The target was an HMA domain-containing protein from Bacteroidota.

Target sequence: MNTLKFKSNINCTGCLSKVTPVMNDEKAIQQWDVNLEHDDRTLTVETNDLSAEEVQKIVGKVGFKAQLIED

Starting nanobody (VHH), numbered sequentially along the chain: QVQLQESGGGLVQAGDSLRLSCAASGRTDTIRLMGWFRQAPGKEREFVAGIDWSSGRTHYADFVKGRFTISRDNVKNTVYLQMNSLKPEDTAVYYCAALTLEYEGGKRKWETYWGQGTQVTVSS

Predicted complex (target, then binder):
Amino acid sequence: MNTLKFKSNINCTGCLSKVTPVMNDEKAIQQWDVNLEHDDRTLTVETNDLSAEEVQKIVGKVGFKAQLIED
Amino acid sequence: QVQLQESGGGLVQAGDSLRLSCAASGRTDTIRLMGWFRQAPGKEREFVAGIDWSSGRTHYADFVKGRFTISRDNVKNTVYLQMNSLKPEDTAVYYCAALTLEYEGGKRKWETYWGQGTQVTVSS
């Protein structure tokens, strides 16, 4: 189980309403969340099988961007 | 479960104002975002305005251009949309939405709930 964190542009009700169904329907995603209290709108994804690039493609299909946070 | 009840729609003339209300009930402790969407005949539902429930941060679609204001009453679990300077192009069914963070099988999951919609008609 890998945890991927991204800086995102998912910033509001309209954004999240589009992102939620695609993330919920993705079987390779075990859990996901967006931290709406952080300015970065941190997108956290727990997955066994997806790379950061694959997550970026999923959110990109509904018009959003995610930049991998490397610590 | 969250239930949403809109009110305040109606028929008005261009230049008029209306105030929409949306009251949430049920598991309202799960609400993280609320907002308004609209759908005109033959068009897709589009975002109008939203508010972060904990921070109070607001976001507006570009077409709003300062004419609409979203606000909230956390005690009543109610969100409002003040619509000023209405145009015929604003004619649509306005839907309230709540986005919740819920537990399902020990995991957190976002869910979306919609109201029934309230008609706003702006005549020229």

All structures and binding effects described here came from computation rather than measurement.

The first mutant, L33R, replaced a CDR1 leucine that packed against target T13, L16 and L36. Its predicted affinity sank far below that of the starting design, which served as the reference until a mutant improved on it. No reliable pose emerged, possibly because a long, charged side chain suited this largely nonpolar patch poorly.

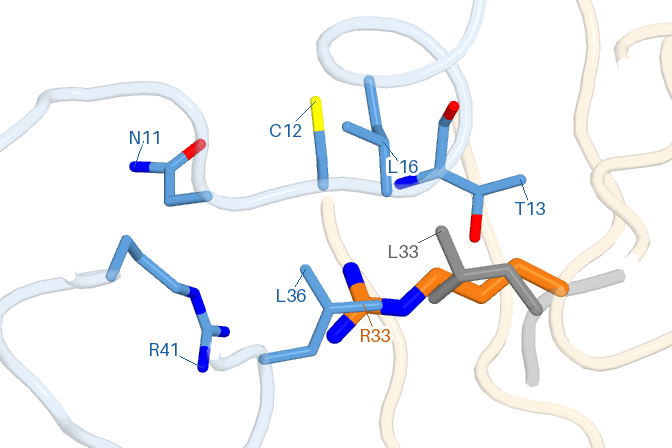
L33R near target T13, L16 and L36, with the old side chain in gray, the new one in orange and target residues in blue. Dashes in these pictures mark polar contacts in a single prediction; the discussion ignores those that don't recur across predictions.

R32E reversed the charge of a CDR1 residue that had no steady contact with the target. Predicted binding went down. The complex could not be modelled with confidence, and the contacts offered no explanation.

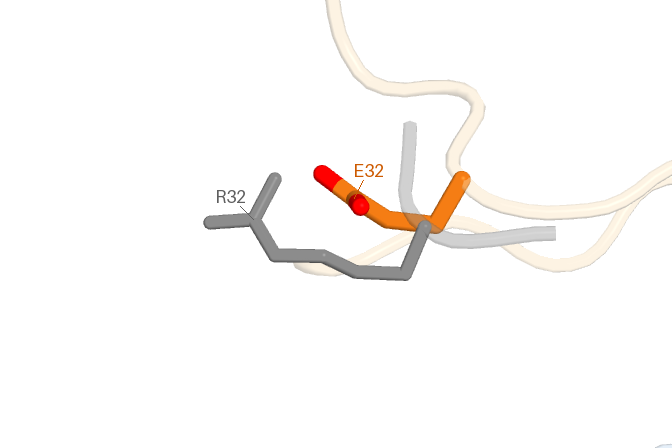
R32E, with no target residue close enough to be drawn.

M34H+H59S+W110Y altered all three CDRs. The M34 backbone had hydrogen-bonded to target T13, while H59 bonded to the backbone of target N11 and touched C12. W110 had packed against target L16, T20, W32 and L36 and hydrogen-bonded to N24 and D33. With these mutations, modelled binding appeared greatly diminished, and no dependable pose was found. Tyrosine may have covered too little of the tryptophan's site, although its effect was not isolated.

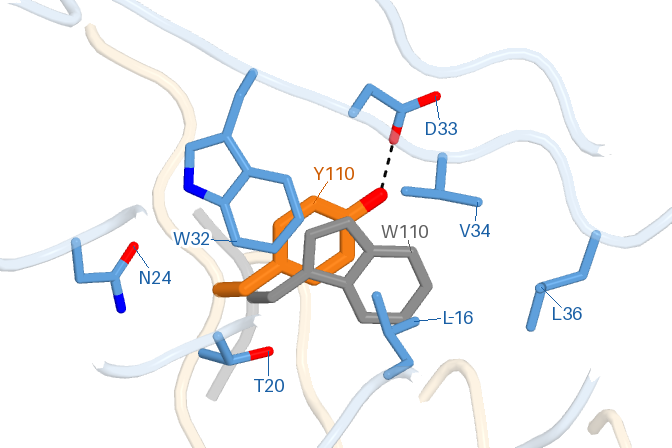
W110Y near target L16, T20, N24, W32, D33 and L36.

D29S removed a negative charge from a CDR1 position with no persistent target contact. In a word, the prediction was neutral. The serine likewise found no partner and was not carried forward.

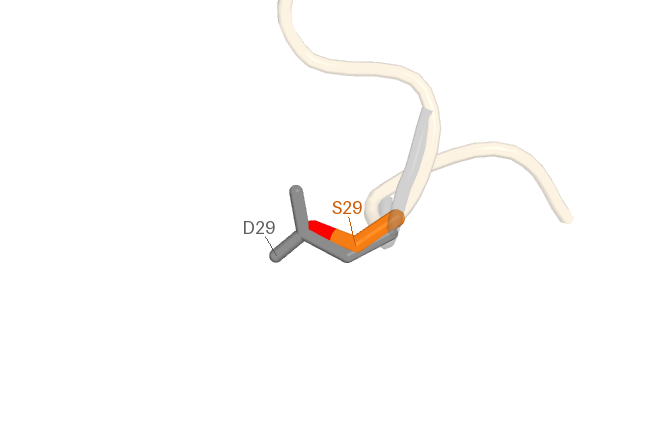
D29S, with no target residue near enough to be shown.

L33Y+R57S+R108L changed the leucine lying against target T13, L16 and L36, along with arginines in CDR2 and CDR3 that formed salt bridges to target D39 and D33, respectively. As modelled, the combination appeared to impair binding severely. The nanobody could not be placed reliably, and either crowding by tyrosine or the loss of charge pairing could have contributed.

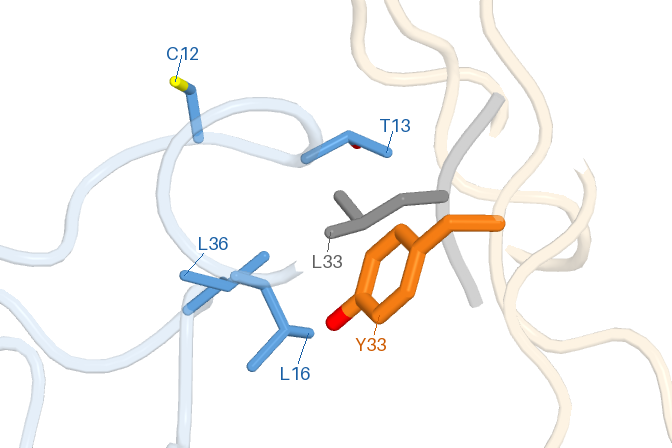
L33Y near target C12, T13, L16 and L36.

G50A+S54E+L99F enlarged three residues. In CDR2, G50 had grazed target T13 and S54 had hydrogen-bonded to target E37, while L99 in CDR3 rested on target L16 and S17. The prediction flagged a large affinity loss. No convincing pose resulted, perhaps because the added bulk fitted poorly, but no single mutation could be blamed.

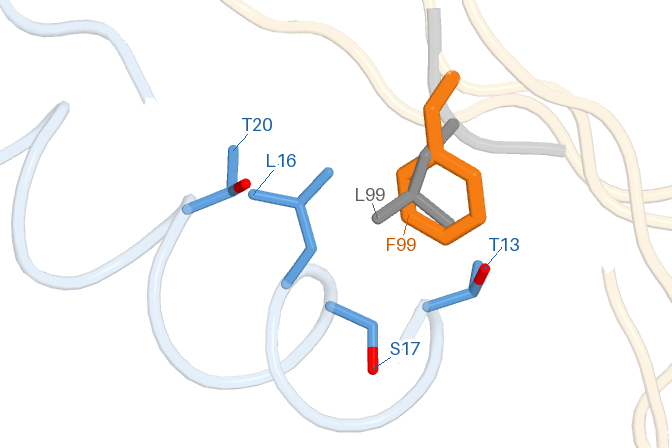
L99F near target T13, L16, S17 and T20.

R108E placed an acid where arginine had formed a salt bridge with target D33. Computed affinity fell below that of the reference. The pose was uncertain, but exchanging an attractive charge pair for a repulsive one was a plausible cause.

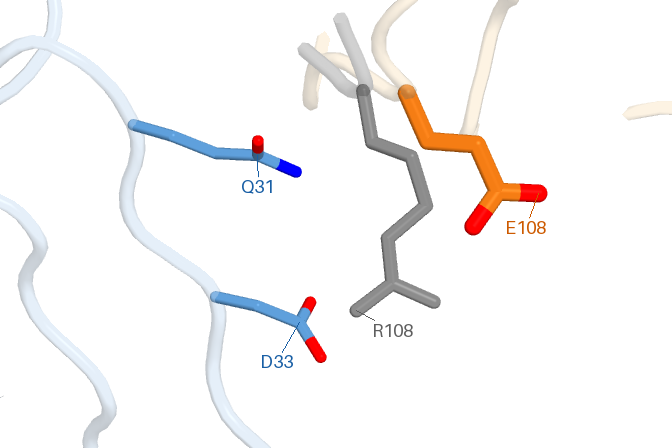
R108E near target Q31 and D33.

T30S+R32E+T112M changed two CDR1 residues lacking steady contacts and a CDR3 threonine that only brushed target T20. Predicted binding went up sharply, and this mutant became the reference. M112 packed against target S17, T20 and P21, E32 grazed target T13, and S30 remained unengaged.

The pose also shifted. Framework F47 gained target K18, D52 hydrogen-bonded to target T13, and H59 reached target G14. Meanwhile, L33 left target L16 and L36, and M34 lost its backbone bond. Methionine's long, flexible side chain plausibly suited the helix surface, although this mutant alone could not separate the three mutations.

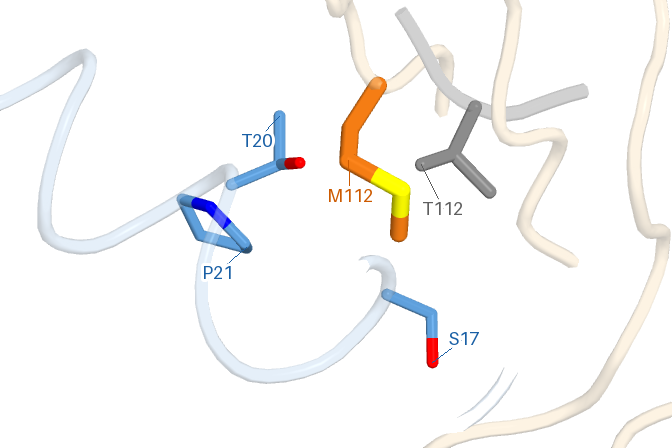
T112M near target S17, T20 and P21.

R108Y replaced an arginine that now lay along a target strand, packing and pairing with D33 and making backbone-mediated hydrogen bonds with Q31 and V34. With tyrosine present, predicted binding appeared much diminished. Y108 held no steady contact, and W110 lost its hydrogen bond to target D33. A neutral ring apparently could not reproduce arginine's polar network.

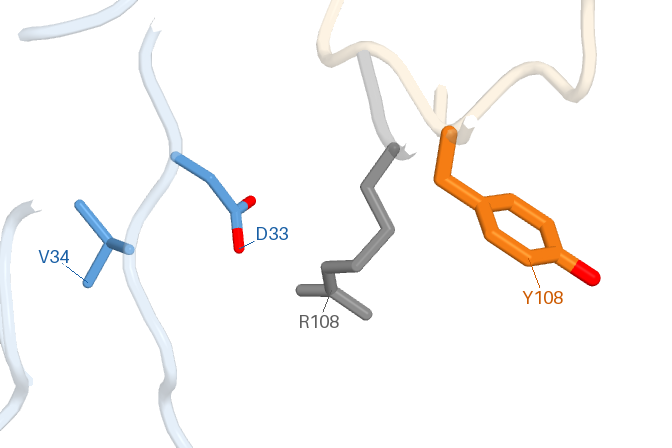
R108Y near target D33 and V34.

M112T restored the original threonine in place of the methionine covering target S17, T20 and P21. In short, the prediction was far worse, with no trustworthy pose. Because S30 and E32 remained, this reversion isolated M112 as necessary to the earlier gain, probably because threonine was too short to cover that stretch of helix.

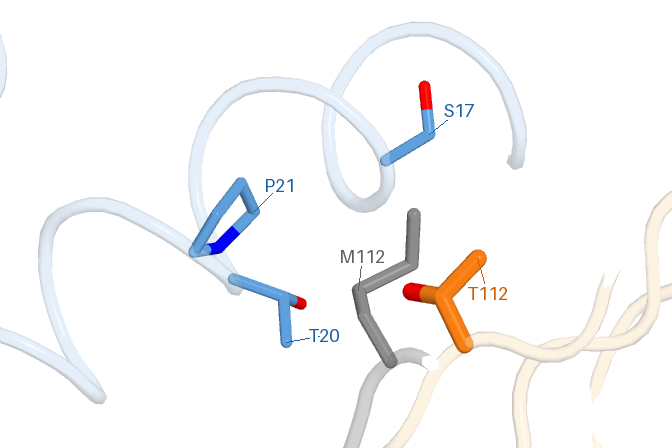
M112T near target S17, T20 and P21.

K107R exchanged basic residues at a CDR3 position that lightly touched target Q31. As modelled, it appeared to leave binding essentially unaffected. R107 packed against target Q31 and formed a salt bridge with E46, but these added contacts brought no evident benefit, and lysine was retained.

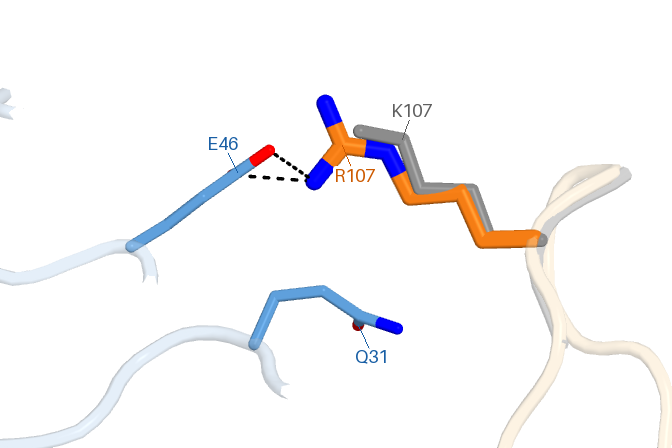
K107R near target Q31 and E46.

E32Y+L33F+L99F introduced three aromatic rings. E32 had grazed target T13, L33 had packed against it, and L99 had contacted target T13, L16, S17 and T20. The computation flagged a large loss of affinity. Y32 touched target T13 and F33 touched both T13 and G14, but F99 lost target T13 and H59 lost G14. The rings may collectively have fitted the helix less well despite touching it.

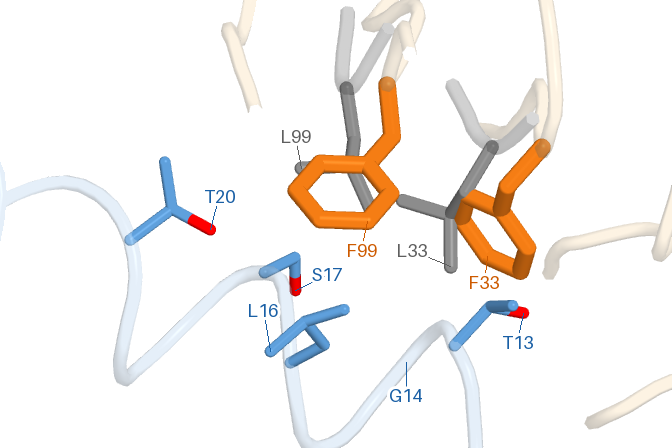
L99F and L33F near target T13, G14, L16, S17 and T20.

L99I moved the branch point of the side chain lying against target T13, L16, S17 and T20. Predicted affinity dropped far below that of the reference. I99 lost target T20 and the pose shifted, returning L33 to target L16 and L36 while the contacts from F47 to target K18, D52 to T13 and H59 to G14 disappeared. Leucine's shape therefore seemed to matter beyond its hydrophobicity.

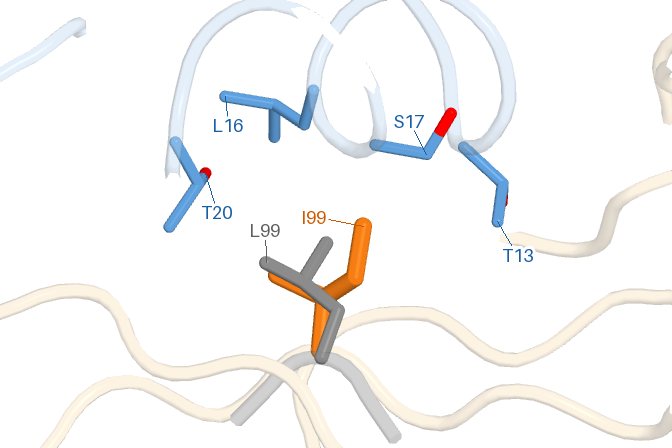
L99I near target T13, L16, S17 and T20.

R57S shortened a CDR2 arginine that no longer had a steady target contact in the reference. Predicted binding went up, and the mutation was carried into a new reference. S57 made no lasting contact either, and L99 lost target S17, so the contacts did not explain the gain.

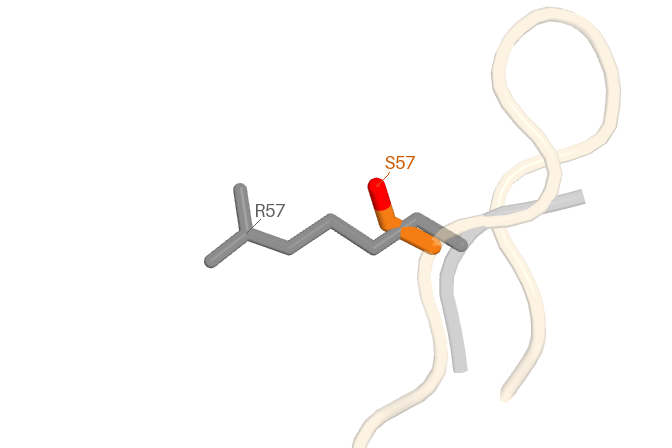
R57S, with no target residue within drawing distance.

L33F+L99R+R108T altered the CDR1 leucine on target T13, the CDR3 leucine on target T13, L16 and T20, and the arginine engaging target Q31, D33 and V34. In their presence, computed binding appeared severely weakened. No reliable pose was obtained. A charge forced against the helix and a lost salt bridge were both possible contributors.

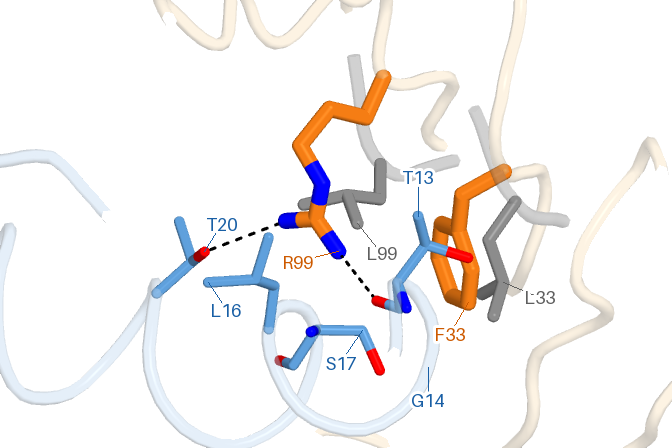
L99R and L33F near target T13, G14, L16, S17 and T20.

D52S+L99I+R108K changed the CDR2 aspartate bonded to target T13, together with the same helix-facing L99 and strand-facing R108. Put briefly, the prediction was much worse. S52 made no steady contact, I99 lost target T20, and K108 kept the salt bridge to target D33 but not the bonds to Q31 and V34. The pose shifted, and M112 also lost target T20. Preserving charge or hydrophobicity may have been insufficient, though the individual effects were unresolved.

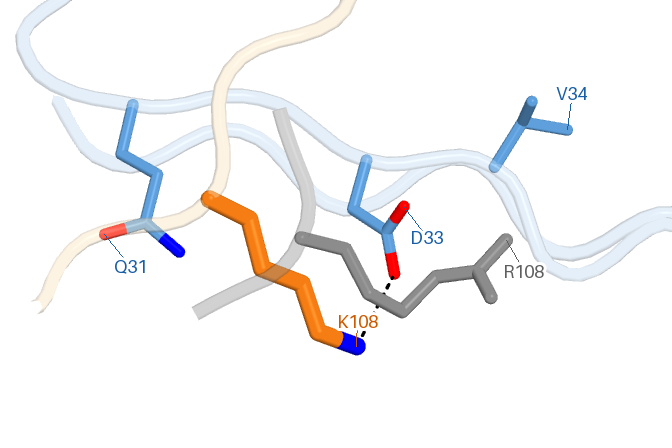
R108K near target Q31, D33 and V34.

D52G removed the side chain that hydrogen-bonded to target T13. In the model, it appeared to impair binding. Glycine only skimmed T13, and a new contact between binder W114 and target P21 did not compensate, suggesting that the hydrogen bond was useful.

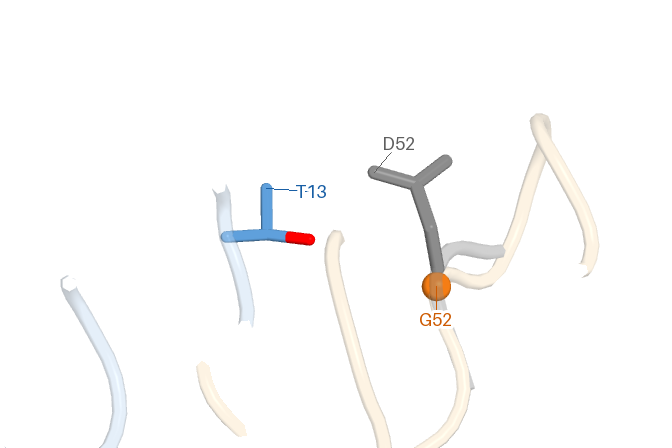
D52G near target T13.

L33R was tested again in the current reference, where the leucine packed only against target T13. The prediction flagged an affinity loss. R33 hydrogen-bonded to target T13 and packed against T13 and G14, but H59 lost target C12 and G14. Arginine seemed to be accommodated here only at the expense of other packing.

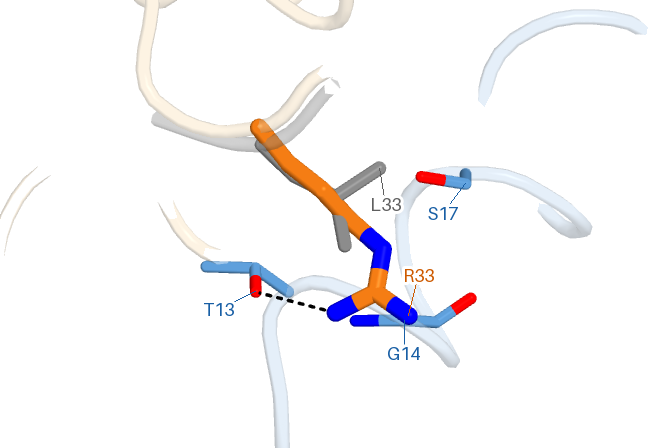
L33R near target T13, G14 and S17.

K107S replaced a lysine that, in this reference, formed a salt bridge with target E46. Predicted affinity fell below that of the reference. Serine merely brushed target Q31. Together with the neutral K107R result, this suggested a preference for a long, positively charged side chain.

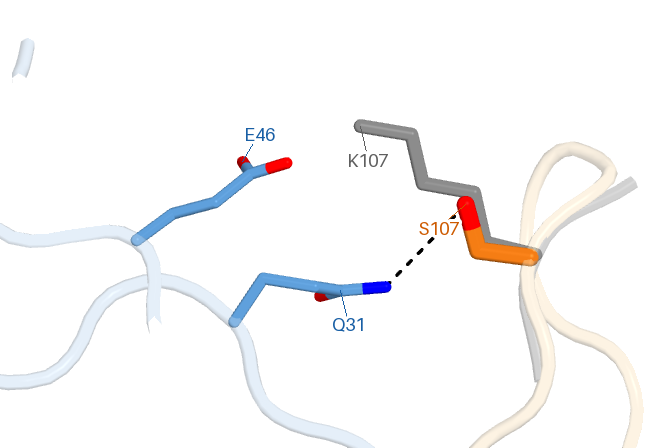
K107S near target Q31 and E46.

The best design overall carried T30S+R32E+R57S+T112M. It had a confidently modelled interface and was predicted to bind far better than the starting nanobody.

Final sequence: QVQLQESGGGLVQAGDSLRLSCAASGRTDSIELMGWFRQAPGKEREFVAGIDWSSGSTHYADFVKGRFTISRDNVKNTVYLQMNSLKPEDTAVYYCAALTLEYEGGKRKWEMYWGQGTQVTVSS

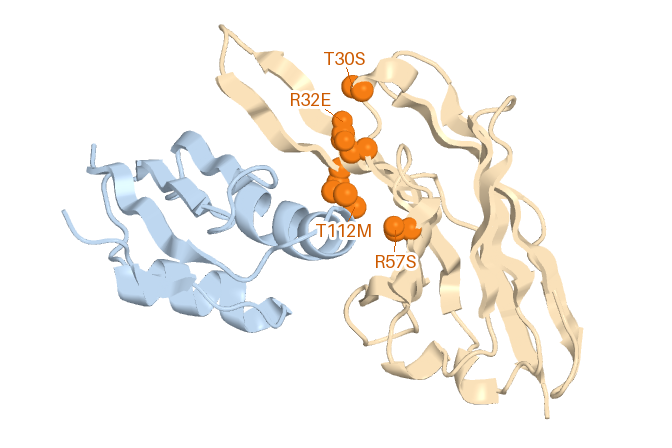
The final complex, with the target in pale blue, the binder in pale orange and side chains that differ from the start as orange spheres.

Taken together, the predictions favored a CDR3 that laid nonpolar side chains on the target helix and offered positive charges to the acidic strand residues. On the helix, this meant methionine at binder position 112 against target S17, T20 and P21, and leucine at 99 against target T13, L16 and T20. On the strands, it meant arginine at 108 for target D33 and the adjacent backbone, and lysine or arginine at 107 near target E46. Binder W110 bridged both surfaces, although it was never mutated alone. Around target C12 to G14, the favored design kept a leucine at 33, a hydrogen-bonding aspartate at 52 and a histidine at 59, while framework F37 and F47 rested on target S17 and K18. Serine was preferred to arginine at 57 without making steady contact.

The predictions disfavored threonine at 112, isoleucine at 99, glutamate or tyrosine at 108, serine at 107, glycine at 52 and arginine at 33, as well as every combination that placed an aromatic ring at 33 or 99. R32E was unfavorable on its own, so its presence in the final design was no evidence of benefit.